# Side-chain chemistry at the interface between a minibinder and archease

A surface that mixes exposed hydrophobic side chains with carboxylates poses an awkward chemical problem. A binder must shield the nonpolar groups from water while leaving the neighbouring acids either solvated or paired. The site examined here, on the protein archease from Euryarchaeota, is of this kind, and the binder was a helical miniprotein of 64 residues.

Target sequence: MYEFLDHTADVLYRVRGSTIEELFEKAAEAMISVMVDLDKVEVKNSVEVELKGSDLKELLHNWLSELLFLVETQEMVFSKFAVKVIKDGEKYLLKGKVWGEKINPEKHQFKTEVKAVTYHMMEIESVNGGYETKVLLDI

Starting binder sequence: QPLTDEEIEIYRRATLRYHGASPEDLPFEEFRRIVREKGLTGEAIHRMAREARSIEEFRRLLRQ

Structure prediction before any mutation:
Amino acid sequence: MYEFLDHTADVLYRVRGSTIEELFEKAAEAMISVMVDLDKVEVKNSVEVELKGSDLKELLHNWLSELLFLVETQEMVFSKFAVKVIKDGEKYLLKGKVWGEKINPEKHQFKTEVKAVTYHMMEIESVNGGYETKVLLDI
Amino acid sequence: QPLTDEEIEIYRRATLRYHGASPEDLPFEEFRRIVREKGLTGEAIHRMAREARSIEEFRRLLRQ
Repeated sequence: MYEFLDHTADVLYRVRGSTIEELFEKAAEAMISVMVDLDKVEVKNSVEVELKGSDLKELLHNWLSELLFLVETQEMVFSKFAVKVIKDGEKYLLKGKVWGEKINPEKHQFKTEVKAVTYHMMEIESVNGGYETKVLLDI
Repeated sequence: QPLTDEEIEIYRRATLRYHGASPEDLPFEEFRRIVREKGLTGEAIHRMAREARSIEEFRRLLRQ
């Protein structure tokens, strides 16, 4: 589950997941939905990613930022996300796969440009039934 | 294959976005010069962007 909150100059959303992996997957889905209508993004191609972070907050930031990097450099948009998170000693590894297609301006009418994923207000918390966090996007 | 100027600009913007940085933190001409001198690929630039924790660290990695 994710939800958008009121904010003046940025987009703030809350996501929940029963696992850390689900939390990360829904966080990515929410971010892309700011940019495009997910219903317009077909599953035609996939991209695999491997990332690391010193803690889960950094790992989440890097996961979302990687997707923005791919959108820009590969000219793709995504609508399906799978994540595996592995604790490796004192750090975390992420293996992810995203599915989508090349951007087609006539099909994918971009809504809002996301300039950056911020660490502001990002706190991954254990809650009853799983995990939640807020994400503030600079637009 | 060497990156075109257009591709260099795309990677510059993606890197700035990755780190929430301003255009003046990584000027195009400076970035292009280093990319061309070192023959950096898009893949190498992407790797450095992921490894750096800030645009300042990215600039350090870029100059190594």

All structures and binding outcomes described here were predicted by computer, and none was measured.

In the starting model, the binder's first helix placed Y11, A14 and Y18 against the target's F69, and its third helix added H46 and A49. The binder's I10 lay against the target's E72 and T73. Binder arginines formed salt bridges with target glutamates: R13 and R17 with E72, R50 with E66, and R53 with E58. Each design was made by swapping residues in the best design so far and was compared with it.

## 1. Y11E, A49K and R53Q

The combined swaps Y11E, A49K and R53Q greatly weakened predicted binding, and no reliable complex emerged. The binder's Y11 and A49 had both rested on the target's F69, while R53, in a binder loop, had paired with the target's E58. Placing charges beside an aromatic ring and removing a salt bridge could each have been costly, but their effects could not be separated.

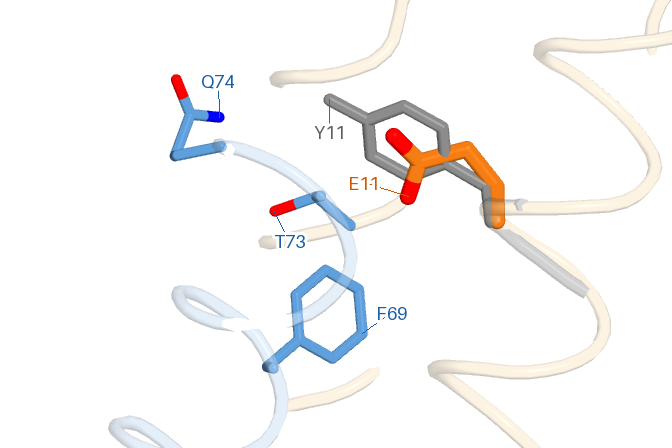
Y11E, laid onto the earlier design's pose near the target's F69, T73 and Q74, with the old side chain in gray, the new one in orange and target residues in blue. Each close-up shows one of several predicted models, with close polar atoms joined by dashes; the discussion ignores those that don't recur across predictions.

## 2. M48I

Against the starting design, the M48I variant roughly tied on predicted affinity. Neither methionine nor isoleucine at this third-helix position made lasting contact with the target, which probably explains why the exchange mattered so little. The starting design was retained.

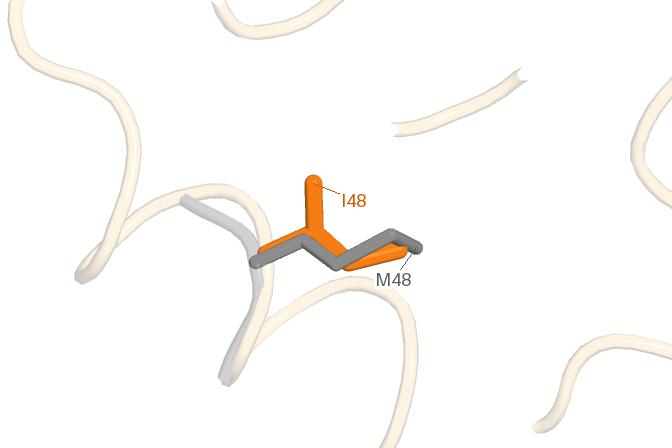
M48I, with no target residue close enough to be drawn.

## 3. I10K

Binding strength for the I10K variant was predicted to be higher than for the starting design. Isoleucine, in the binder's first helix, had lain against the target's E72 and T73. Lysine instead lay along the target's loop residue E75 and formed a salt bridge with it, and the binder's R17 gained contact with the target's E113. A long, positively charged side chain apparently suited this acidic edge of the site. I10K was carried forward.

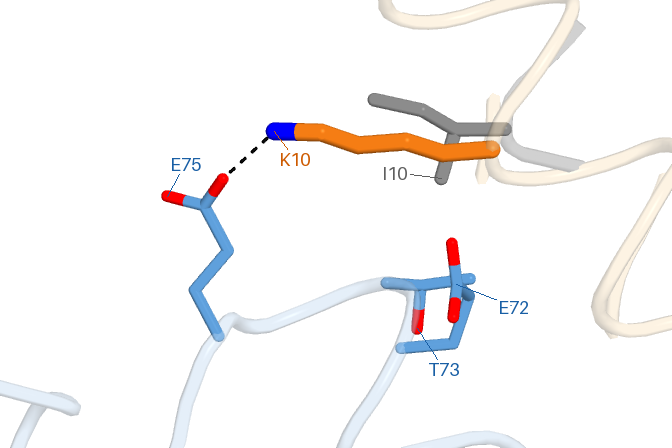
I10K with the target's E72, T73 and E75.

## 4. A49E

With A49E, the binder was expected to bind much worse, and it could not be placed on the target with any certainty. The alanine's methyl group had sat against the target's F69. Glutamate is larger, is costly to strip of water, and would carry negative charge toward the target's E66, so both size and charge may have counted against it.

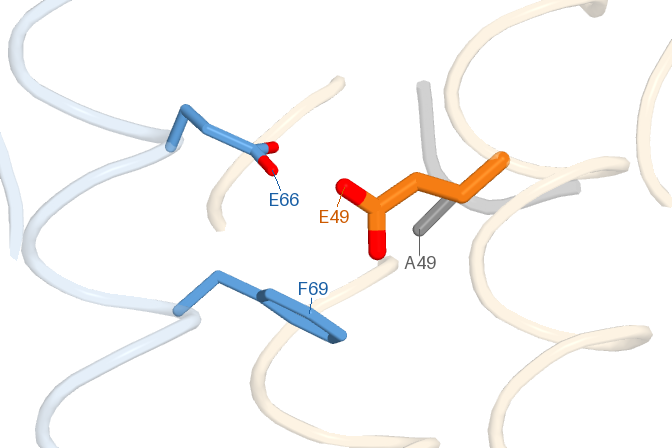
A49E with the target's E66 and F69.

## 5. Y11H

The Y11H swap sharply reduced predicted affinity, leaving the bound arrangement unresolved. The binder's tyrosine had covered the target's F69 and T73. Histidine is also aromatic, but its ring is smaller and more polar, which suggested that this position needed a broad nonpolar surface and that aromaticity alone was insufficient.

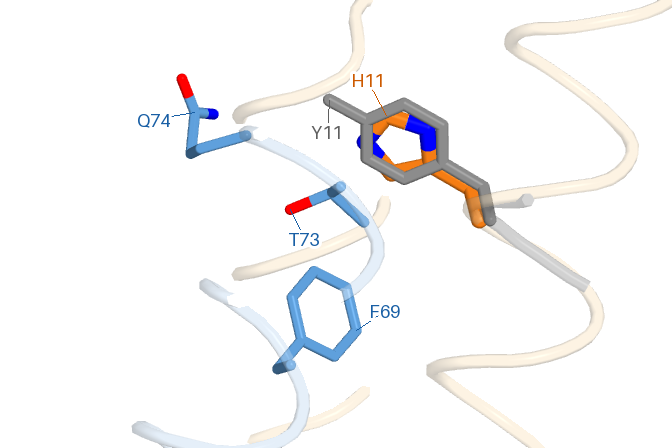
Y11H with the target's F69, T73 and Q74.

## 6. K10L

The predicted consequence of K10L was much weaker binding. The binder's lysine had formed a salt bridge with the target's E75, whereas leucine only grazed the target's E72, T73 and E75. Leucine seemed to supply neither the charge pairing of lysine nor the close contact of the original isoleucine, and K10 was kept.

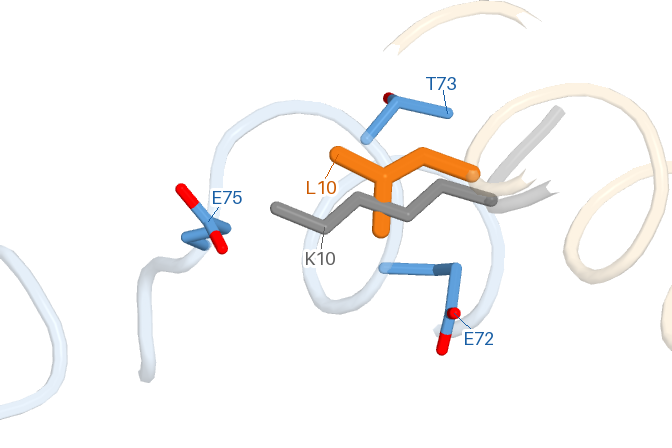
K10L with the target's E72, T73 and E75.

## 7. R50Q

Against the best design so far, the R50Q variant won on predicted affinity. Arginine, in the binder's third helix, had rested on the target's L51 and formed a salt bridge with its E66. Glutamine kept the L51 contact and hydrogen-bonded to E66 instead. The contacts alone did not explain the gain, although a shorter, neutral side chain may be easier to bury beside a leucine. R50Q joined I10K in subsequent designs.

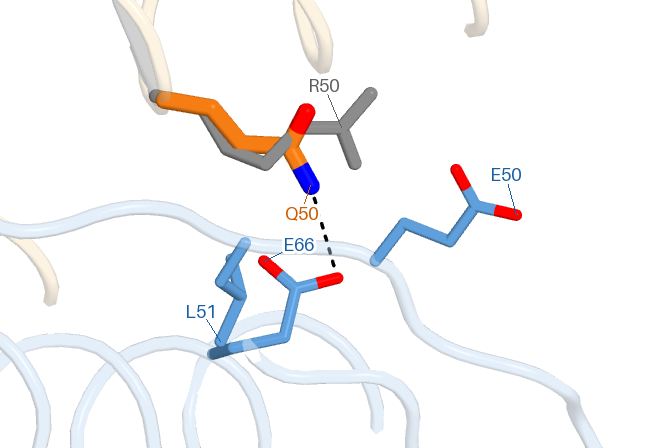
The binder's R50Q with the target's E50, L51 and E66.

## 8. H46R

Computed binding strength for the H46R variant was far lower than for the best design so far. Histidine, in the binder's third helix, had hydrogen-bonded to the target's E66 while lying against both E66 and F69. Arginine formed a salt bridge with E66 and touched F69 and L70, contacts that gave no obvious reason for the loss. The compact ring may have fitted better than a long, charged chain. As at binder position 50, the model preferred a hydrogen bond to E66 over a salt bridge.

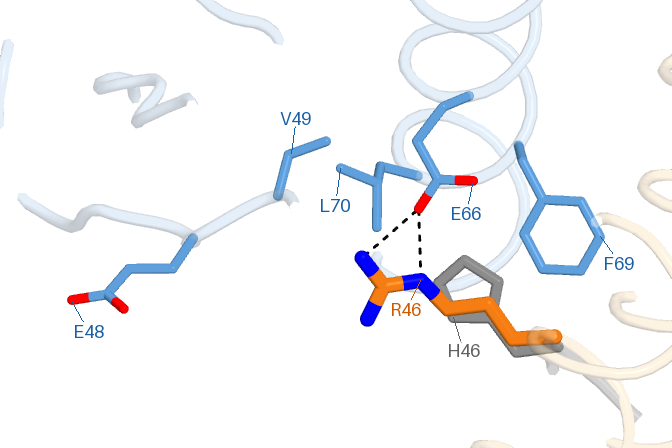
H46R with the target's E48, V49, E66, F69 and L70.

## 9. Y11T, R13Y and A14M

When Y11T, R13Y and A14M were made together, the binder was predicted to bind far worse, and no dependable model of the complex was obtained. These first-helix swaps shrank the side chain covering the target's F69 and T73, removed a salt bridge to its E72, and added bulk where alanine had fitted against F69 and E72. Any of them could have contributed.

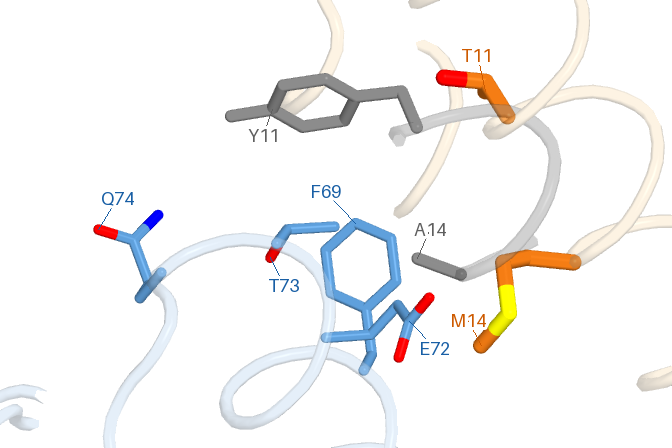
A14M and Y11T with the target's F69, E72, T73 and Q74.

## 10. S22K

The S22K swap left predicted affinity essentially as it was. Position 22 lay in a binder loop, where neither serine nor lysine engaged the target consistently. An extra positive charge with no partner apparently offered little, despite the acidity of the site, and the swap was not adopted at this stage.

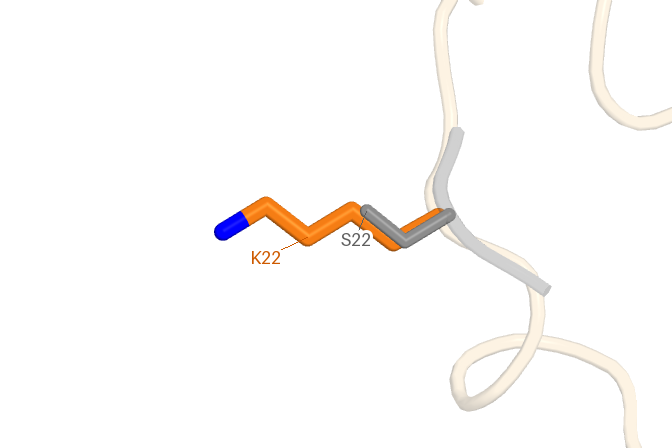
S22K, with no target residue near enough to appear.

## 11. K10G, Y11R and Y18S

Together, K10G, Y11R and Y18S severely weakened predicted binding, and the binder's position on the target became uncertain. The swaps removed the lysine paired with the target's E75, the tyrosine on its F69 and T73, and the tyrosine spanning its S65, E66 and F69. Glycine also tends to destabilize helices. With so much of the binder's first helix altered, no single cause could be identified.

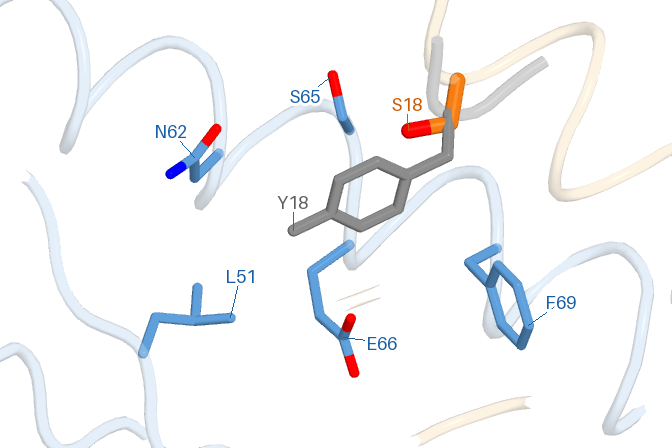
Y18S, laid onto the earlier design's pose, with the target's L51, N62, S65, E66 and F69.

## 12. Y11M

Against the best design so far, the Y11M variant lost on predicted affinity, though less heavily than the histidine variant had. Methionine maintained the binder's contacts with the target's F69 and T73. Its long, nonpolar chain probably replaced part of the tyrosine's surface, without matching the breadth and rigidity of the ring.

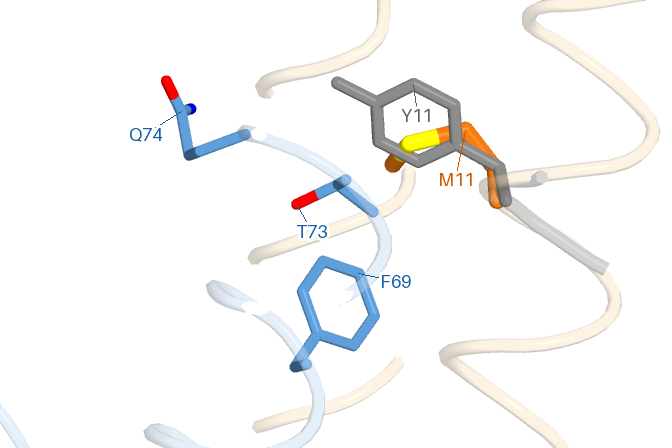
Y11M with the target's F69, T73 and Q74.

## 13. R17L, H46M and R53N

Binding strength for the variant carrying R17L, H46M and R53N was computed to be far lower, with no trustworthy bound structure. The binder's R17 had formed salt bridges with the target's E72 and E113 and a hydrogen bond to the backbone of its V114. The binder's H46 and R53 had engaged the target's E66 and E58, respectively. Losing polar partners across the site was a plausible cause, but the share of each swap remained unknown.

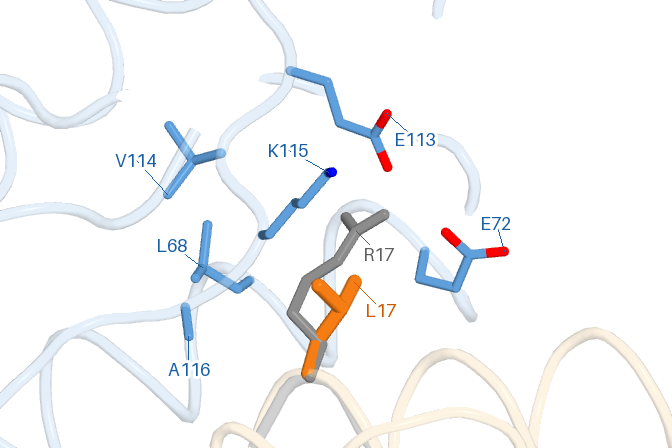
R17L, laid onto the earlier design's pose, with the target's L68, E72, E113, V114, K115 and A116.

## 14. Y11S

With Y11S, the binder was expected to bind much worse, and the prediction did not settle on a convincing complex. Serine keeps a hydroxyl group but lacks the ring that had lain over the target's F69 and T73. Alongside the histidine and methionine designs, this pointed to nonpolar bulk as the tyrosine's main contribution.

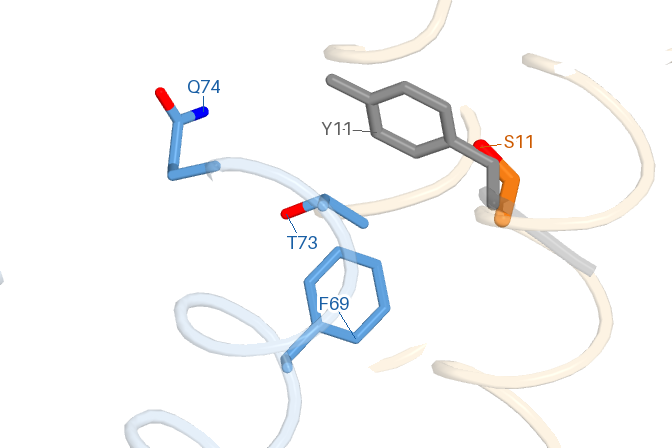
Y11S with the target's F69, T73 and Q74.

## 15. A14F, Y18L and H46Y

The combination of A14F, Y18L and H46Y greatly lowered predicted affinity and left the mode of binding in doubt. All three binder residues had bordered the target's F69. Larger rings at positions 14 and 46 may have crowded it, while leucine may have covered the target's S65 and E66 less well than tyrosine. The swaps were not tested separately, but this added hydrophobic bulk brought no benefit as a set.

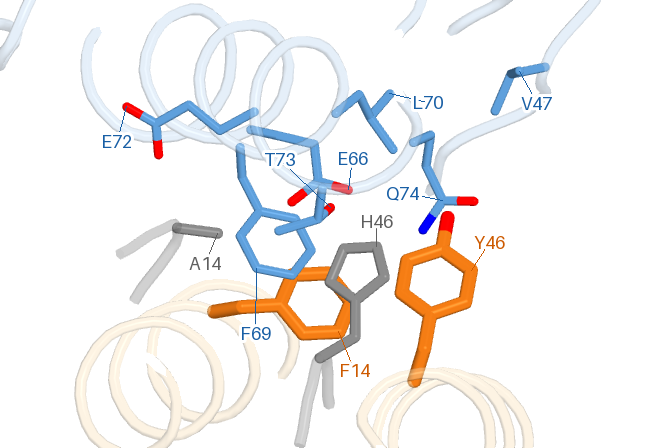
H46Y and A14F with the target's V47, E66, F69, L70, E72, T73 and Q74.

## 16. S22K, P23E and E24R

The joint consequence of S22K, P23E and E24R was stronger predicted binding. None of these binder loop positions held a persistent contact with the target before or after, so direct interactions did not explain the result. Replacing proline may have altered the loop's conformation, or the redistributed charge may have acted at a distance. S22K alone had made little difference, but the gain could not be assigned to any one swap. All three were carried forward.

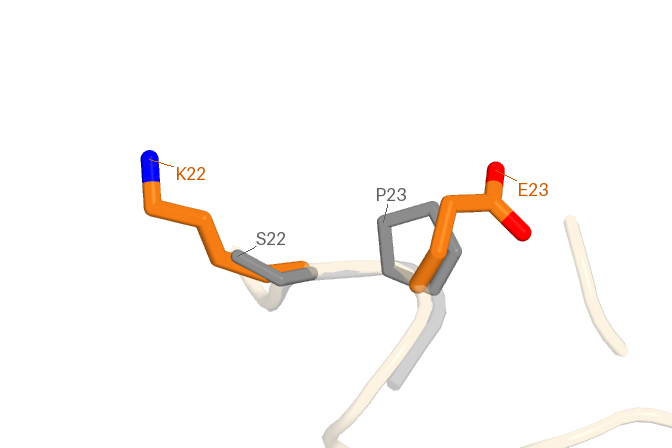
S22K and P23E, with no target residue within drawing range.

## 17. Y11S

Against the best design so far, which now included the altered loop, the Y11S variant lost heavily on predicted affinity. This time the complex could be interpreted, and the binder's serine only brushed the target's F69 and T73, where tyrosine had lain closely. The new loop evidently did not compensate for the missing ring.

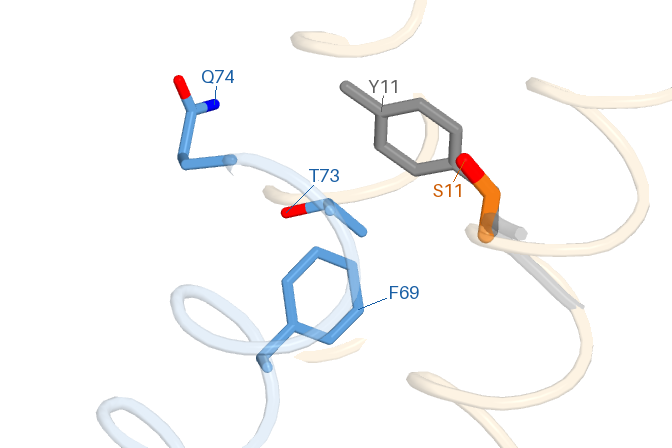
Y11S in the binder with the altered loop, shown with the target's F69, T73 and Q74.

## 18. T15F, Y18R and I55Y

Predicted binding strength for the variant with T15F, Y18R and I55Y was far below that of the best design so far. The binder's Y18 had lain across the target's S65, E66 and F69, with a backbone hydrogen bond to S65. Arginine still touched S65 and formed a salt bridge with E66, but lost the hydrogen bond and the F69 contact. Binder position 15 remained only marginally in touch with F69, and position 55, in the fourth helix, stayed clear of the target.

Elsewhere, the binder's H46 and Q50 gained packing against the target's L70 and E66, respectively, while its R13 lost packing against E72. Y18R changed the interface most visibly and was the likeliest cause, although it was not isolated.

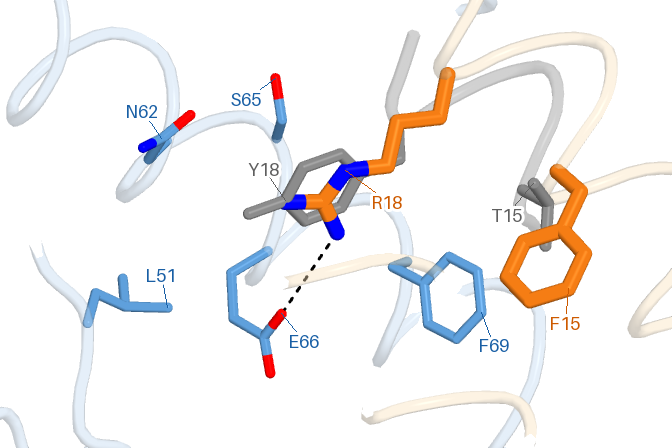
Y18R and T15F with the target's L51, N62, S65, E66 and F69.

## 19. K10I, K22S and Q50R

When K10I, K22S and Q50R restored three starting residues, the binder was predicted to bind far worse. At binder position 10, isoleucine returned to the target's E72 and T73, giving up the salt bridge with E75. At position 50, arginine lay against the target's L51 and E66 and replaced the hydrogen bond to E66 with a salt bridge. Position 22 remained out of contact. The loss agreed with the separate gains from I10K and R50Q, though it could not be apportioned among the reversions.

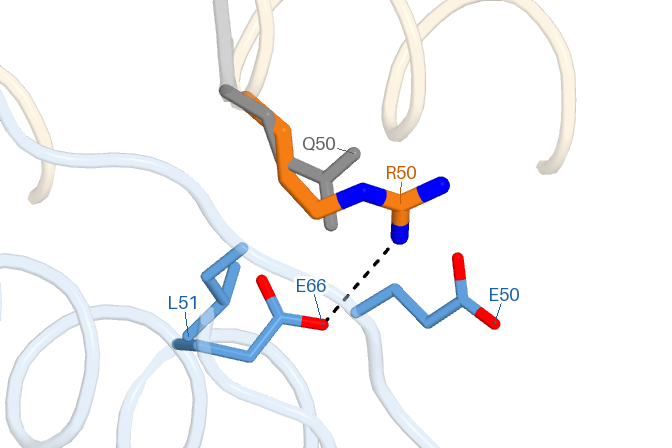
The binder's Q50R with the target's E50, L51 and E66.

## The resulting binder and the requirements of the site

The best design overall was design 16, which carried I10K, S22K, P23E, E24R and R50Q. Its predicted binding was far stronger than that of the starting design, and its interface was modelled with confidence.

Final binder sequence: QPLTDEEIEKYRRATLRYHGAKERDLPFEEFRRIVREKGLTGEAIHRMAQEARSIEEFRRLLRQ

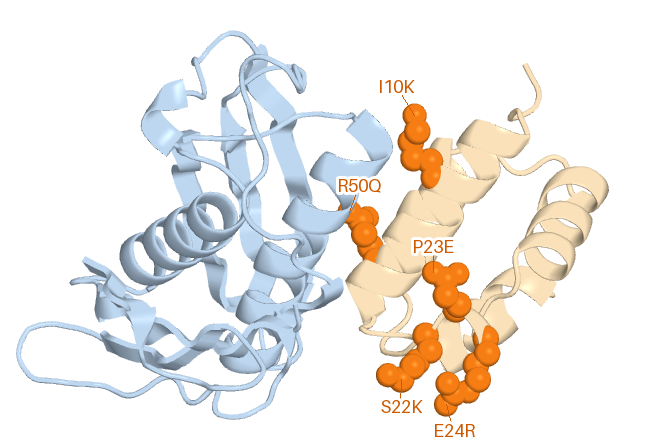
The whole final complex, with the target in pale blue, the binder in pale orange and the side chains that differ from the start as orange spheres.

The predictions favored a close-fitting enclosure around the target's F69, formed by the binder's Y11, A14, Y18, H46 and A49. Position 11 called for a large, mostly nonpolar side chain, with tyrosine ahead of methionine and well ahead of histidine or serine. Position 49 favored alanine over glutamate. A small residue at position 14 and tyrosine at position 18 also appeared suitable, although both were changed only in combination with other swaps.

At the acidic edges, the predictions favored lysine at binder position 10, paired with the target's E75. The final model also retained the binder's R17 paired with the target's E72 and E113, R53 paired with its E58, and R13 resting against its E72, though none of these arginines was tested alone. The target's E66, beside the hydrophobic patch, was better served by hydrogen bonds from the binder's H46 and Q50 than by arginine at either position. The altered binder loop at positions 22 to 24 helped for reasons that remained unclear.

The predictions thus argued against stripping nonpolar cover from the target's F69, crowding it with large or charged groups, or assuming that every target glutamate needed a salt bridge. They favored nonpolar packing at the centre, compact hydrogen-bonding side chains next to it, and long positive side chains at the rim.